Side-chain swaps in a minibinder against chorismate mutase

The target is chorismate mutase from Atribacterota.

Target sequence: MEKKVRGIRGATVVEKDDKEEIKKAAKELFDLLLRENNISPSEIVAVFITATPDLHSTFPAEAIRERDEFRYIPFICAQEMRVEGALEKCIRFLVLAYTDKDQIDIHHLYLGKASSLREDLSRRENL

Starting binder: DNYKHVDIFVNDVKHDPEEEIYTFYLTAIFEGEKYEFKIYAMDPGATEEQHLPLVKLFVKIYLNQ

Computed backbone of the complex, before any changes:
Amino acid sequence: MEKKVRGIRGATVVEKDDKEEIKKAAKELFDLLLRENNISPSEIVAVFITATPDLHSTFPAEAIRERDEFRYIPFICAQEMRVEGALEKCIRFLVLAYTDKDQIDIHHLYLGKASSLREDLSRRENL
Amino acid sequence: DNYKHVDIFVNDVKHDPEEEIYTFYLTAIFEGEKYEFKIYAMDPGATEEQHLPLVKLFVKIYLNQ
Repeated sequence: MEKKVRGIRGATVVEKDDKEEIKKAAKELFDLLLRENNISPSEIVAVFITATPDLHSTFPAEAIRERDEFRYIPFICAQEMRVEGALEKCIRFLVLAYTDKDQIDIHHLYLGKASSLREDLSRRENL
Repeated sequence: DNYKHVDIFVNDVKHDPEEEIYTFYLTAIFEGEKYEFKIYAMDPGATEEQHLPLVKLFVKIYLNQ
């Protein structure tokens, strides 16, 4: 089967701008994205992570980069622009990875209050 | 795929050798609007030039969302 690079999207929210809570949420979301899409670490091309402006206690990527199996994966991180009415305390992932899945078979994960973002999925394209 | 063009200008780049983090300060022009970005690139052993393509890809994806 031929593998192609696909974008795998996810988001989660935390209750507080707290280092340990942010790291735990980021780790949980990342592990689920890989498991639900059957992605091994060697298949990951790059990870893009954003956080809303109300989260600044730590880099969410720290929870992932400290693990040896992900040490050499490129991480690009940024703070989201502040938008009135936008979801607060949100961490978003875009994982670029090789997979033999078709675009419609990719499992995008929107956890907790971030599930409201799922309604836009049909209007937004995967990579 | 159907990403609209973004003009990207690198204003400054800072490197933290102990944490191996590059911080890019960028100005992007998209559909006539100016955006300023502070982007952290984290890839052990990569140079500024090696980070830049992914940093630009991120900006393009983010603004086209």

Every structure and binding outcome here comes from computation rather than experiment.

Step 1. In this model, K14E with E33K appears to improve binding over the starting design, and the variant becomes the baseline. These binder positions, in the first and third strands, have no lasting contact with the target before or after, so contacts do not explain the gain.

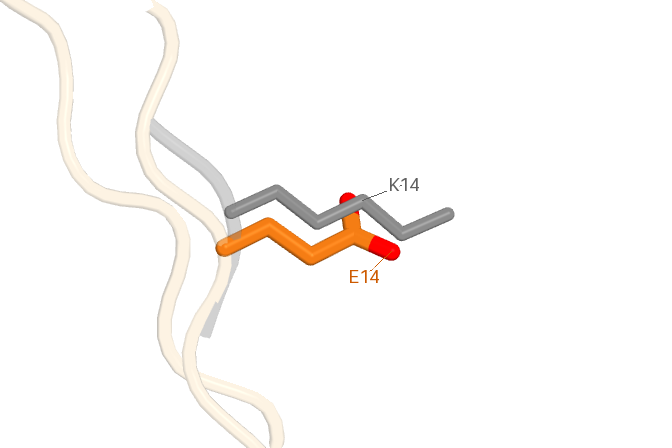
The K14E site, with no target residue near enough to draw; close-ups show old side chains in gray, new ones in orange and target residues in blue. Throughout, dashed lines are the polar contacts of just the one model drawn; the text goes by what most predictions agree on, which may be fewer bonds.

Step 2. With F37W and A41L in the third strand, the binder is expected to fall far short of the baseline. Trp37 rests on target Met81 as phenylalanine did. Leu41 presses against target Ile76, which alanine only brushed, while binder Leu57 loses target Phe48. Added bulk may displace the binder's helix, though either swap could be responsible.

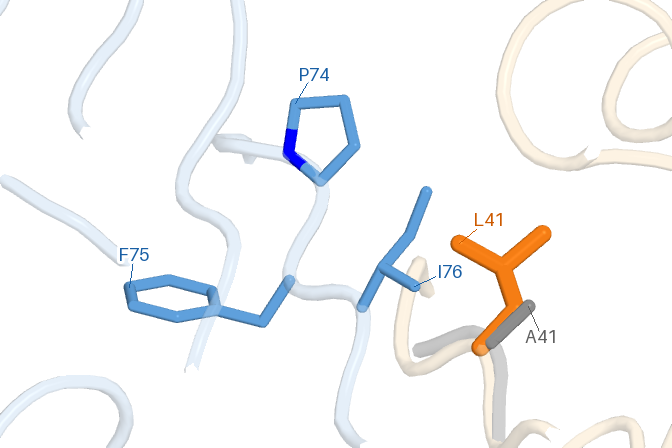
A41L beside target Pro74, Phe75 and Ile76.

Step 3. In silico, the affinity of the L57R and L63E variant declines steeply, and no reliable bound arrangement emerges. In the baseline's helix, Leu57 lies against target Phe48 and Leu63 grazes target Met81. Charges probably suit these nonpolar surroundings poorly, but the two effects cannot be separated here.

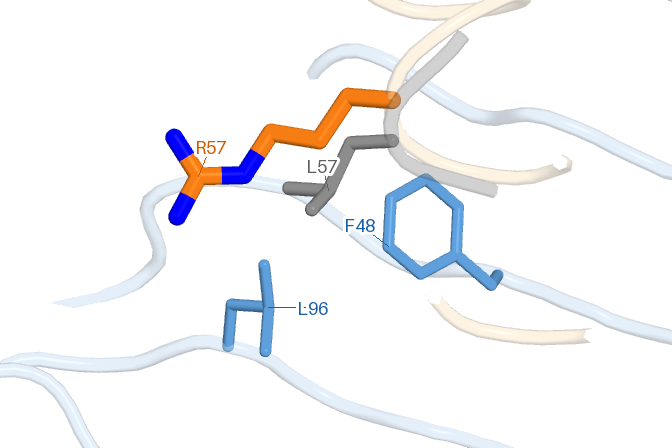
L57R with target Phe48 and Leu96.

Step 4. D43Q appears to make the modelled binder far better at binding, and it joins the baseline. Like aspartate, this loop glutamine sits against target Pro74, but it adds a hydrogen bond to the backbone of target Tyr72. Binder Pro44 also gains packing against target Arg71. A longer, uncharged side chain plausibly fits this target loop better than a short acid.

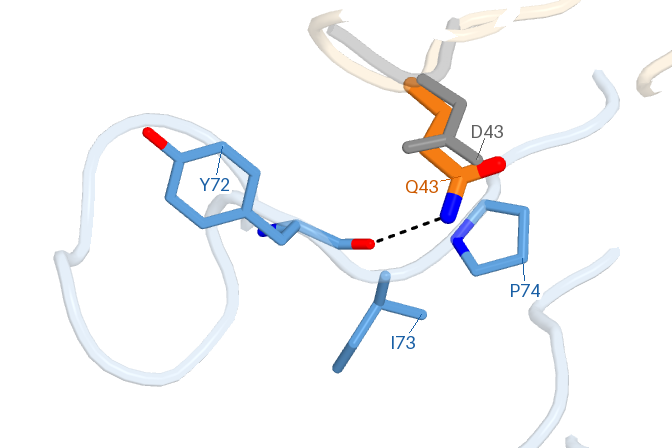
D43Q with target Tyr72, Ile73 and Pro74.

Step 5. As long as Y3D and M42D are included, the binder is predicted to underperform the baseline by a wide margin. Binder loop position 3 has no persistent target contact in either form. In the third strand, Asp42 keeps the backbone hydrogen bond to target Phe75 and forms a salt bridge with target Arg65, but gives up methionine's packing on target Phe59 and Cys77. Binder Pro44 also leaves target Arg71. The ion pair seems a poor exchange for nonpolar contact, although Y3D may contribute.

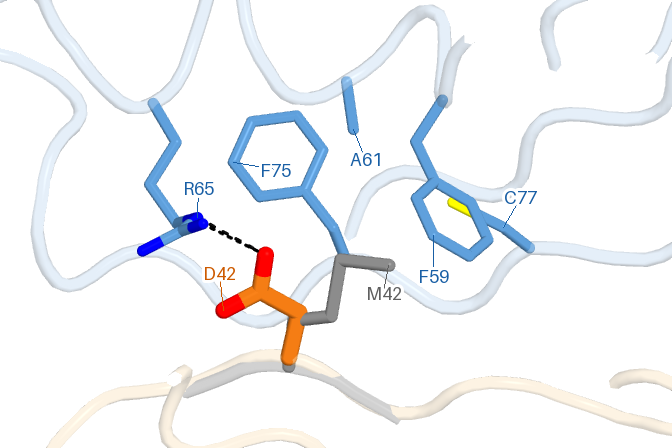
M42D among target Phe59, Ala61, Arg65, Phe75 and Cys77.

Step 6. For L63E alone, computed affinity drops far below the baseline. Leucine's slight contact with target Met81 disappears, binder Phe37 and Tyr62 stop packing on that methionine, and binder Gln65 loses its hydrogen bond to target Arg9. Leu63 may therefore help position the end of the helix and its neighbors. This swap could by itself account for much of the loss in step 3.

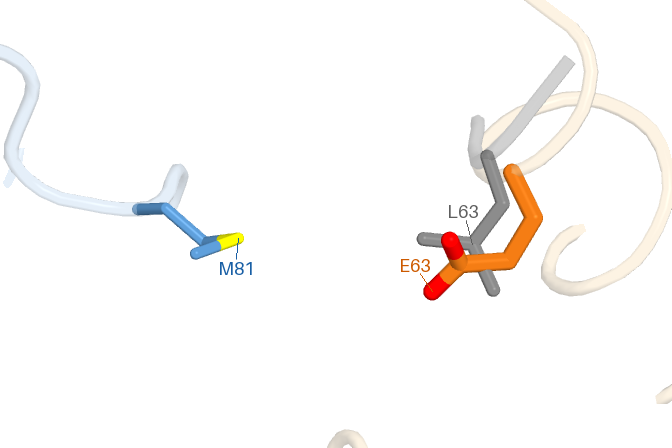
L63E near target Met81.

Step 7. In this model, I61F with L63D appears to leave the binder much worse at binding. On the helix, Phe61 retains isoleucine's contacts with target Phe48 and Leu94 and also reaches Leu96. Asp63, however, has no stable target contact, binder Phe37 loses target Met81, and binder Gln65 loses target Arg9. The resemblance to step 6 implicates the acid at 63 and leaves the merit of Phe61 unsettled.

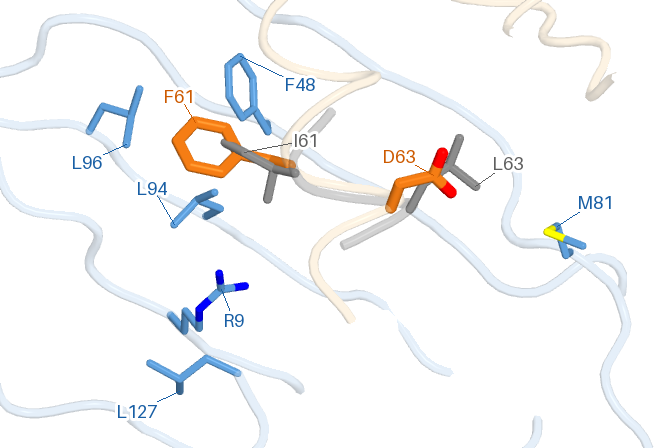
I61F and L63D with target Arg9, Phe48, Met81, Leu94, Leu96 and Leu127.

Step 8. With Q43K, the binder is expected to track the baseline closely, and Gln43 stays. Lysine lies against target Tyr72 and Pro74 without the hydrogen bond to the Tyr72 backbone, and binder Gln65 lets go of target Arg9. Neither bond seems indispensable, which suggests that the gain in step 4 owes something to greater reach or to removing the acid.

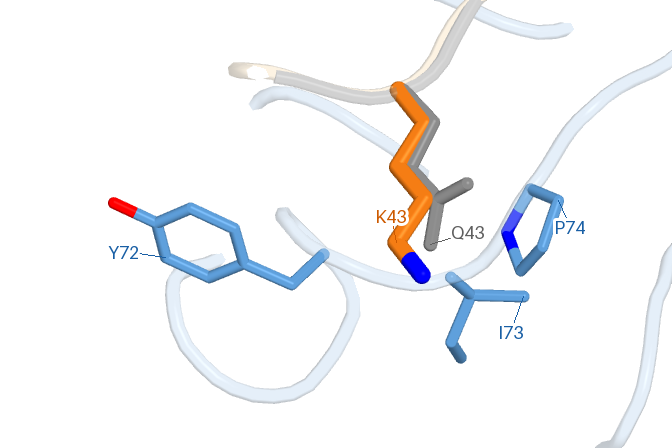
Q43K with target Tyr72, Ile73 and Pro74.

Step 9. In silico, the affinity of the E19S and Y40H variant is on par with the baseline, which is retained. Binder loop residue 19 only skims target Arg65 in either form. In the third strand, His40 preserves tyrosine's contact with target Phe59 and its backbone hydrogen bond to target Cys77, but no longer packs on the cysteine. A smaller aromatic ring appears tolerable here.

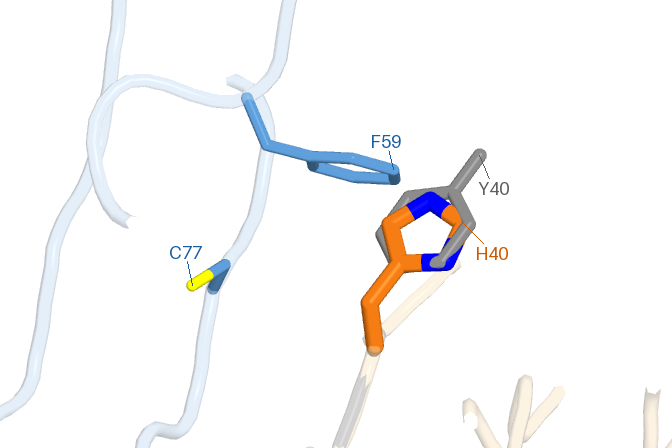
Y40H with target Phe59 and Cys77.

Step 10. Together, D1S and E19K appear to leave the modelled binder better at binding, and both enter the baseline. Both lie in binder loops: position 1 makes no regular target contact, and Lys19 is as marginal to target Arg65 as glutamate was. The binder becomes less negative, but its contacts offer no explanation for the improvement.

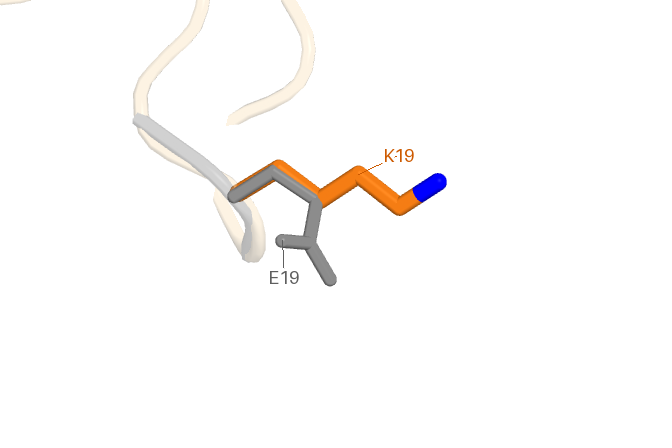
The E19K site, with no target residue close enough to draw.

Step 11. Carrying Y40R and V55L, the binder is predicted to bind far more weakly than the baseline. Arg40 keeps the same target contacts that histidine did, while Leu55 on the helix bears on target Ile76, which valine scarcely reached. Binder Lys19, Met42 and Leu54 gain contacts, but Gln43 loses its bond to target Tyr72, Pro44 loses target Arg71 and Ile61 loses target Phe48. This redistribution suggests a shifted binder, perhaps from crowding at 55 or the charge at 40.

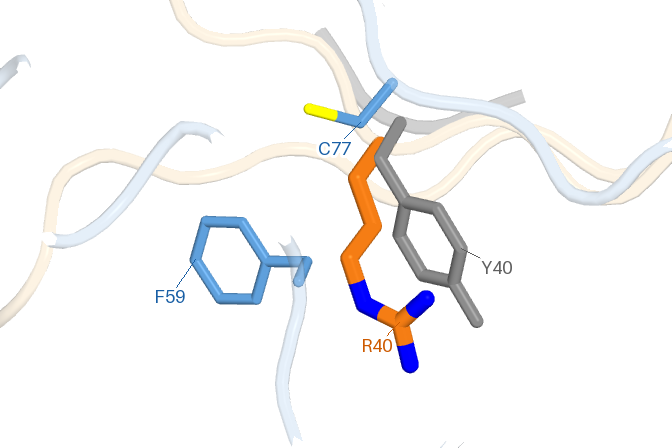
Y40R with target Phe59 and Cys77.

Step 12. For the A41Y and V55F variant, computed affinity falls sharply, with no dependable placement on the target. The binder's original Ala41 and Val55 both lie just at the edge of contact with target Ile76, and there may be no room for aromatic rings. Steps 2 and 11 fit this reading, although neither position is enlarged in isolation.

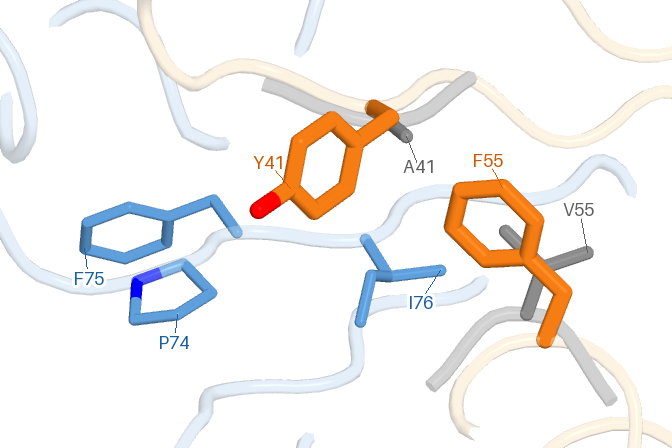
A41Y and V55F with target Pro74, Phe75 and Ile76.

Step 13. In this model, the helix swaps F58I and Y62M appear to weaken binding. Ile58 holds target Phe48 and Ile76 but misses Thr50 and Ala78, which phenylalanine covered. Met62 settles on target Ala78, abandoning tyrosine's packing on target Met81 and its hydrogen bond to that residue's backbone. Binder Leu54 gains target Phe48, but binder Phe37 and Ile61 lose their packing. The aromatic pair probably fills this surface more completely.

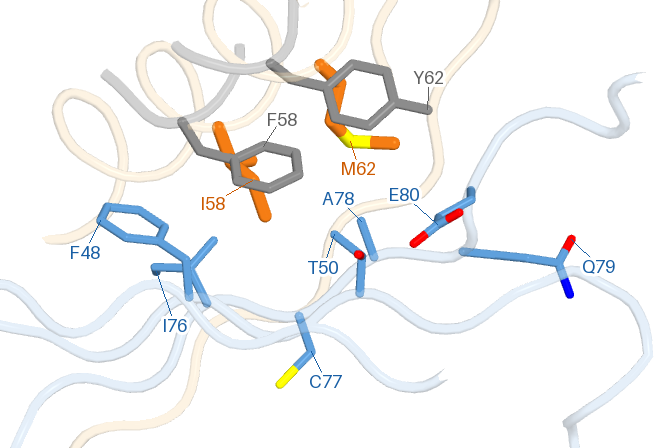
F58I and Y62M with target Phe48, Thr50, Ile76, Cys77, Ala78, Gln79 and Glu80.

Step 14. With Q43R and Y62D, the binder is expected to trail the baseline by a long way, and its bound position is uncertain. The swaps replace the binder's links to target Tyr72 and Pro74 at one site and to Met81 at the other. Since lysine is tolerated at 43, the likelier cause is Asp62, a short acid where a ring met methionine.

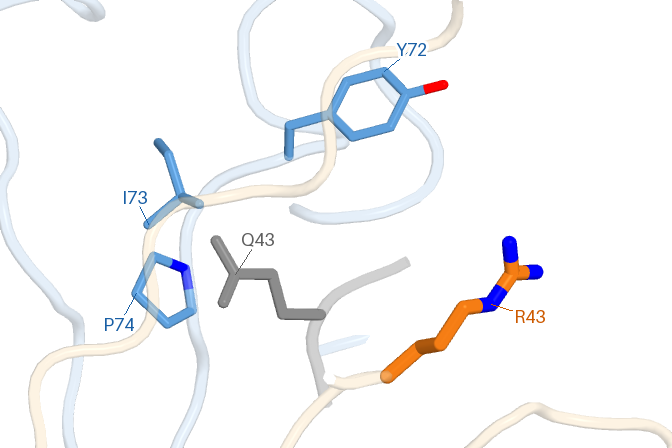
Q43R, overlaid on the earlier design's pose, with target Tyr72, Ile73 and Pro74.

Step 15. In silico, the affinity of the I61L and Y62Q variant declines from the baseline. Leu61 only grazes target Phe48 and Leu94, where isoleucine packed, and Gln62 finds no lasting partner. Binder Tyr35 and Phe37 both lose target Met81, and binder Gln65 loses target Arg9. Altered branching at 61 and the missing ring at 62 may each loosen this end of the helix.

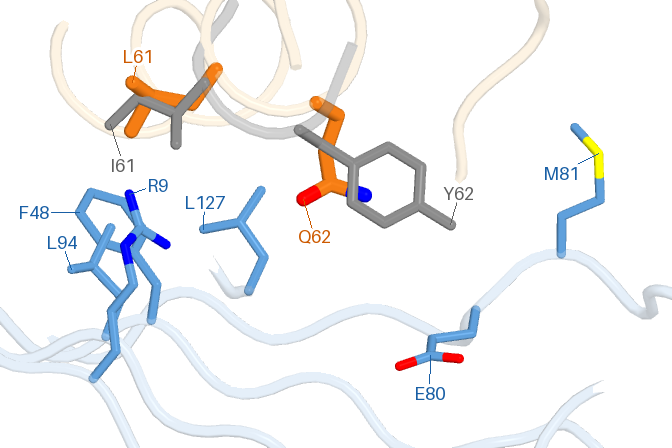
I61L and Y62Q with target Arg9, Phe48, Glu80, Met81, Leu94 and Leu127.

Step 16. P44Q with Y62W appears to leave the modelled binder worse at binding. In the binder's loop, Gln44 keeps proline's contacts with target Arg71 and Tyr72 and adds a backbone hydrogen bond to Arg71. Binder Gln43 and Val55 gain packing too. Trp62, however, lies on target Ala78 and Glu80 instead of Met81, and the binder's Tyr35, Phe37 and Gln65 lose the same contacts as in step 15. A ring alone seems insufficient to replace tyrosine, though losing proline's rigidity may also matter.

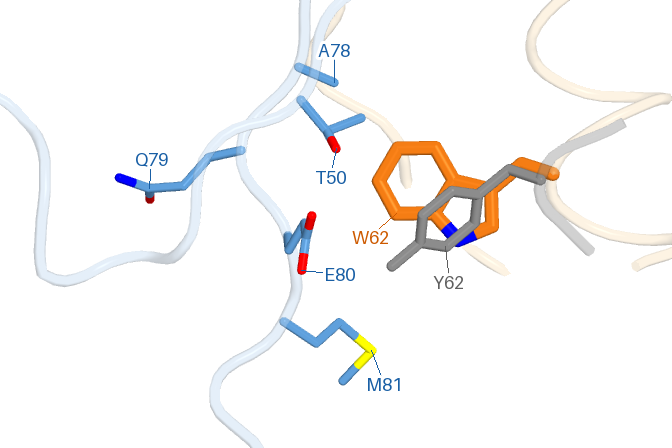
Y62W with target Thr50, Ala78, Gln79, Glu80 and Met81.

The best design overall is the baseline from step 10, carrying D1S, K14E, E19K, E33K and D43Q. It has a confidently modelled interface and is predicted to bind far better than the starting binder.

Final binder: SNYKHVDIFVNDVEHDPEKEIYTFYLTAIFEGKKYEFKIYAMQPGATEEQHLPLVKLFVKIYLNQ

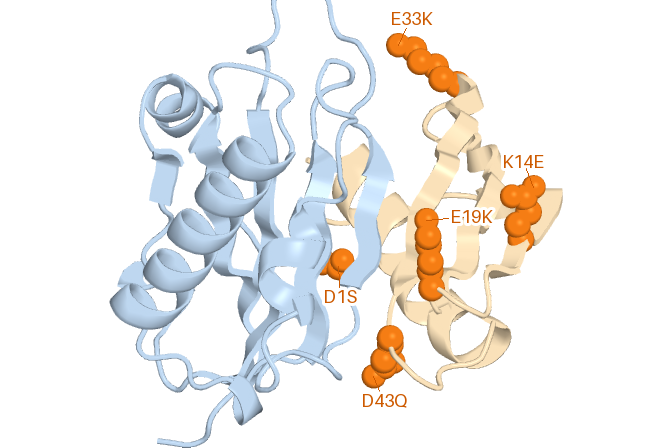
The final complex, with the target in pale blue, the binder in pale orange and side chains that differ from the start as orange spheres.

For this target, the predictions favor a binder strand that pairs with the backbone of target Phe75 and Cys77, with an aromatic residue at 40 and nonpolar Met42 covering target Phe59. In the following loop, they favor glutamine or lysine over aspartate at 43, beside target Tyr72 and Pro74. The binder's helix supplies a hydrophobic face of Leu54, Leu57, Phe58 and Ile61 to the target surface around Phe48, Ile76 and Leu94. Target Met81 is best met by binder Tyr35, Phe37 and Tyr62, the last offering both packing and a hydrogen bond, with Leu63 alongside.

The clearest thing to avoid is an acid at binder position 63. On the evidence of paired swaps, the predictions also disfavor charges at 42 and 57, larger side chains at 41 and 55, and replacement of Tyr62. An added contact is no assurance of stronger predicted binding, especially when established packing is lost elsewhere.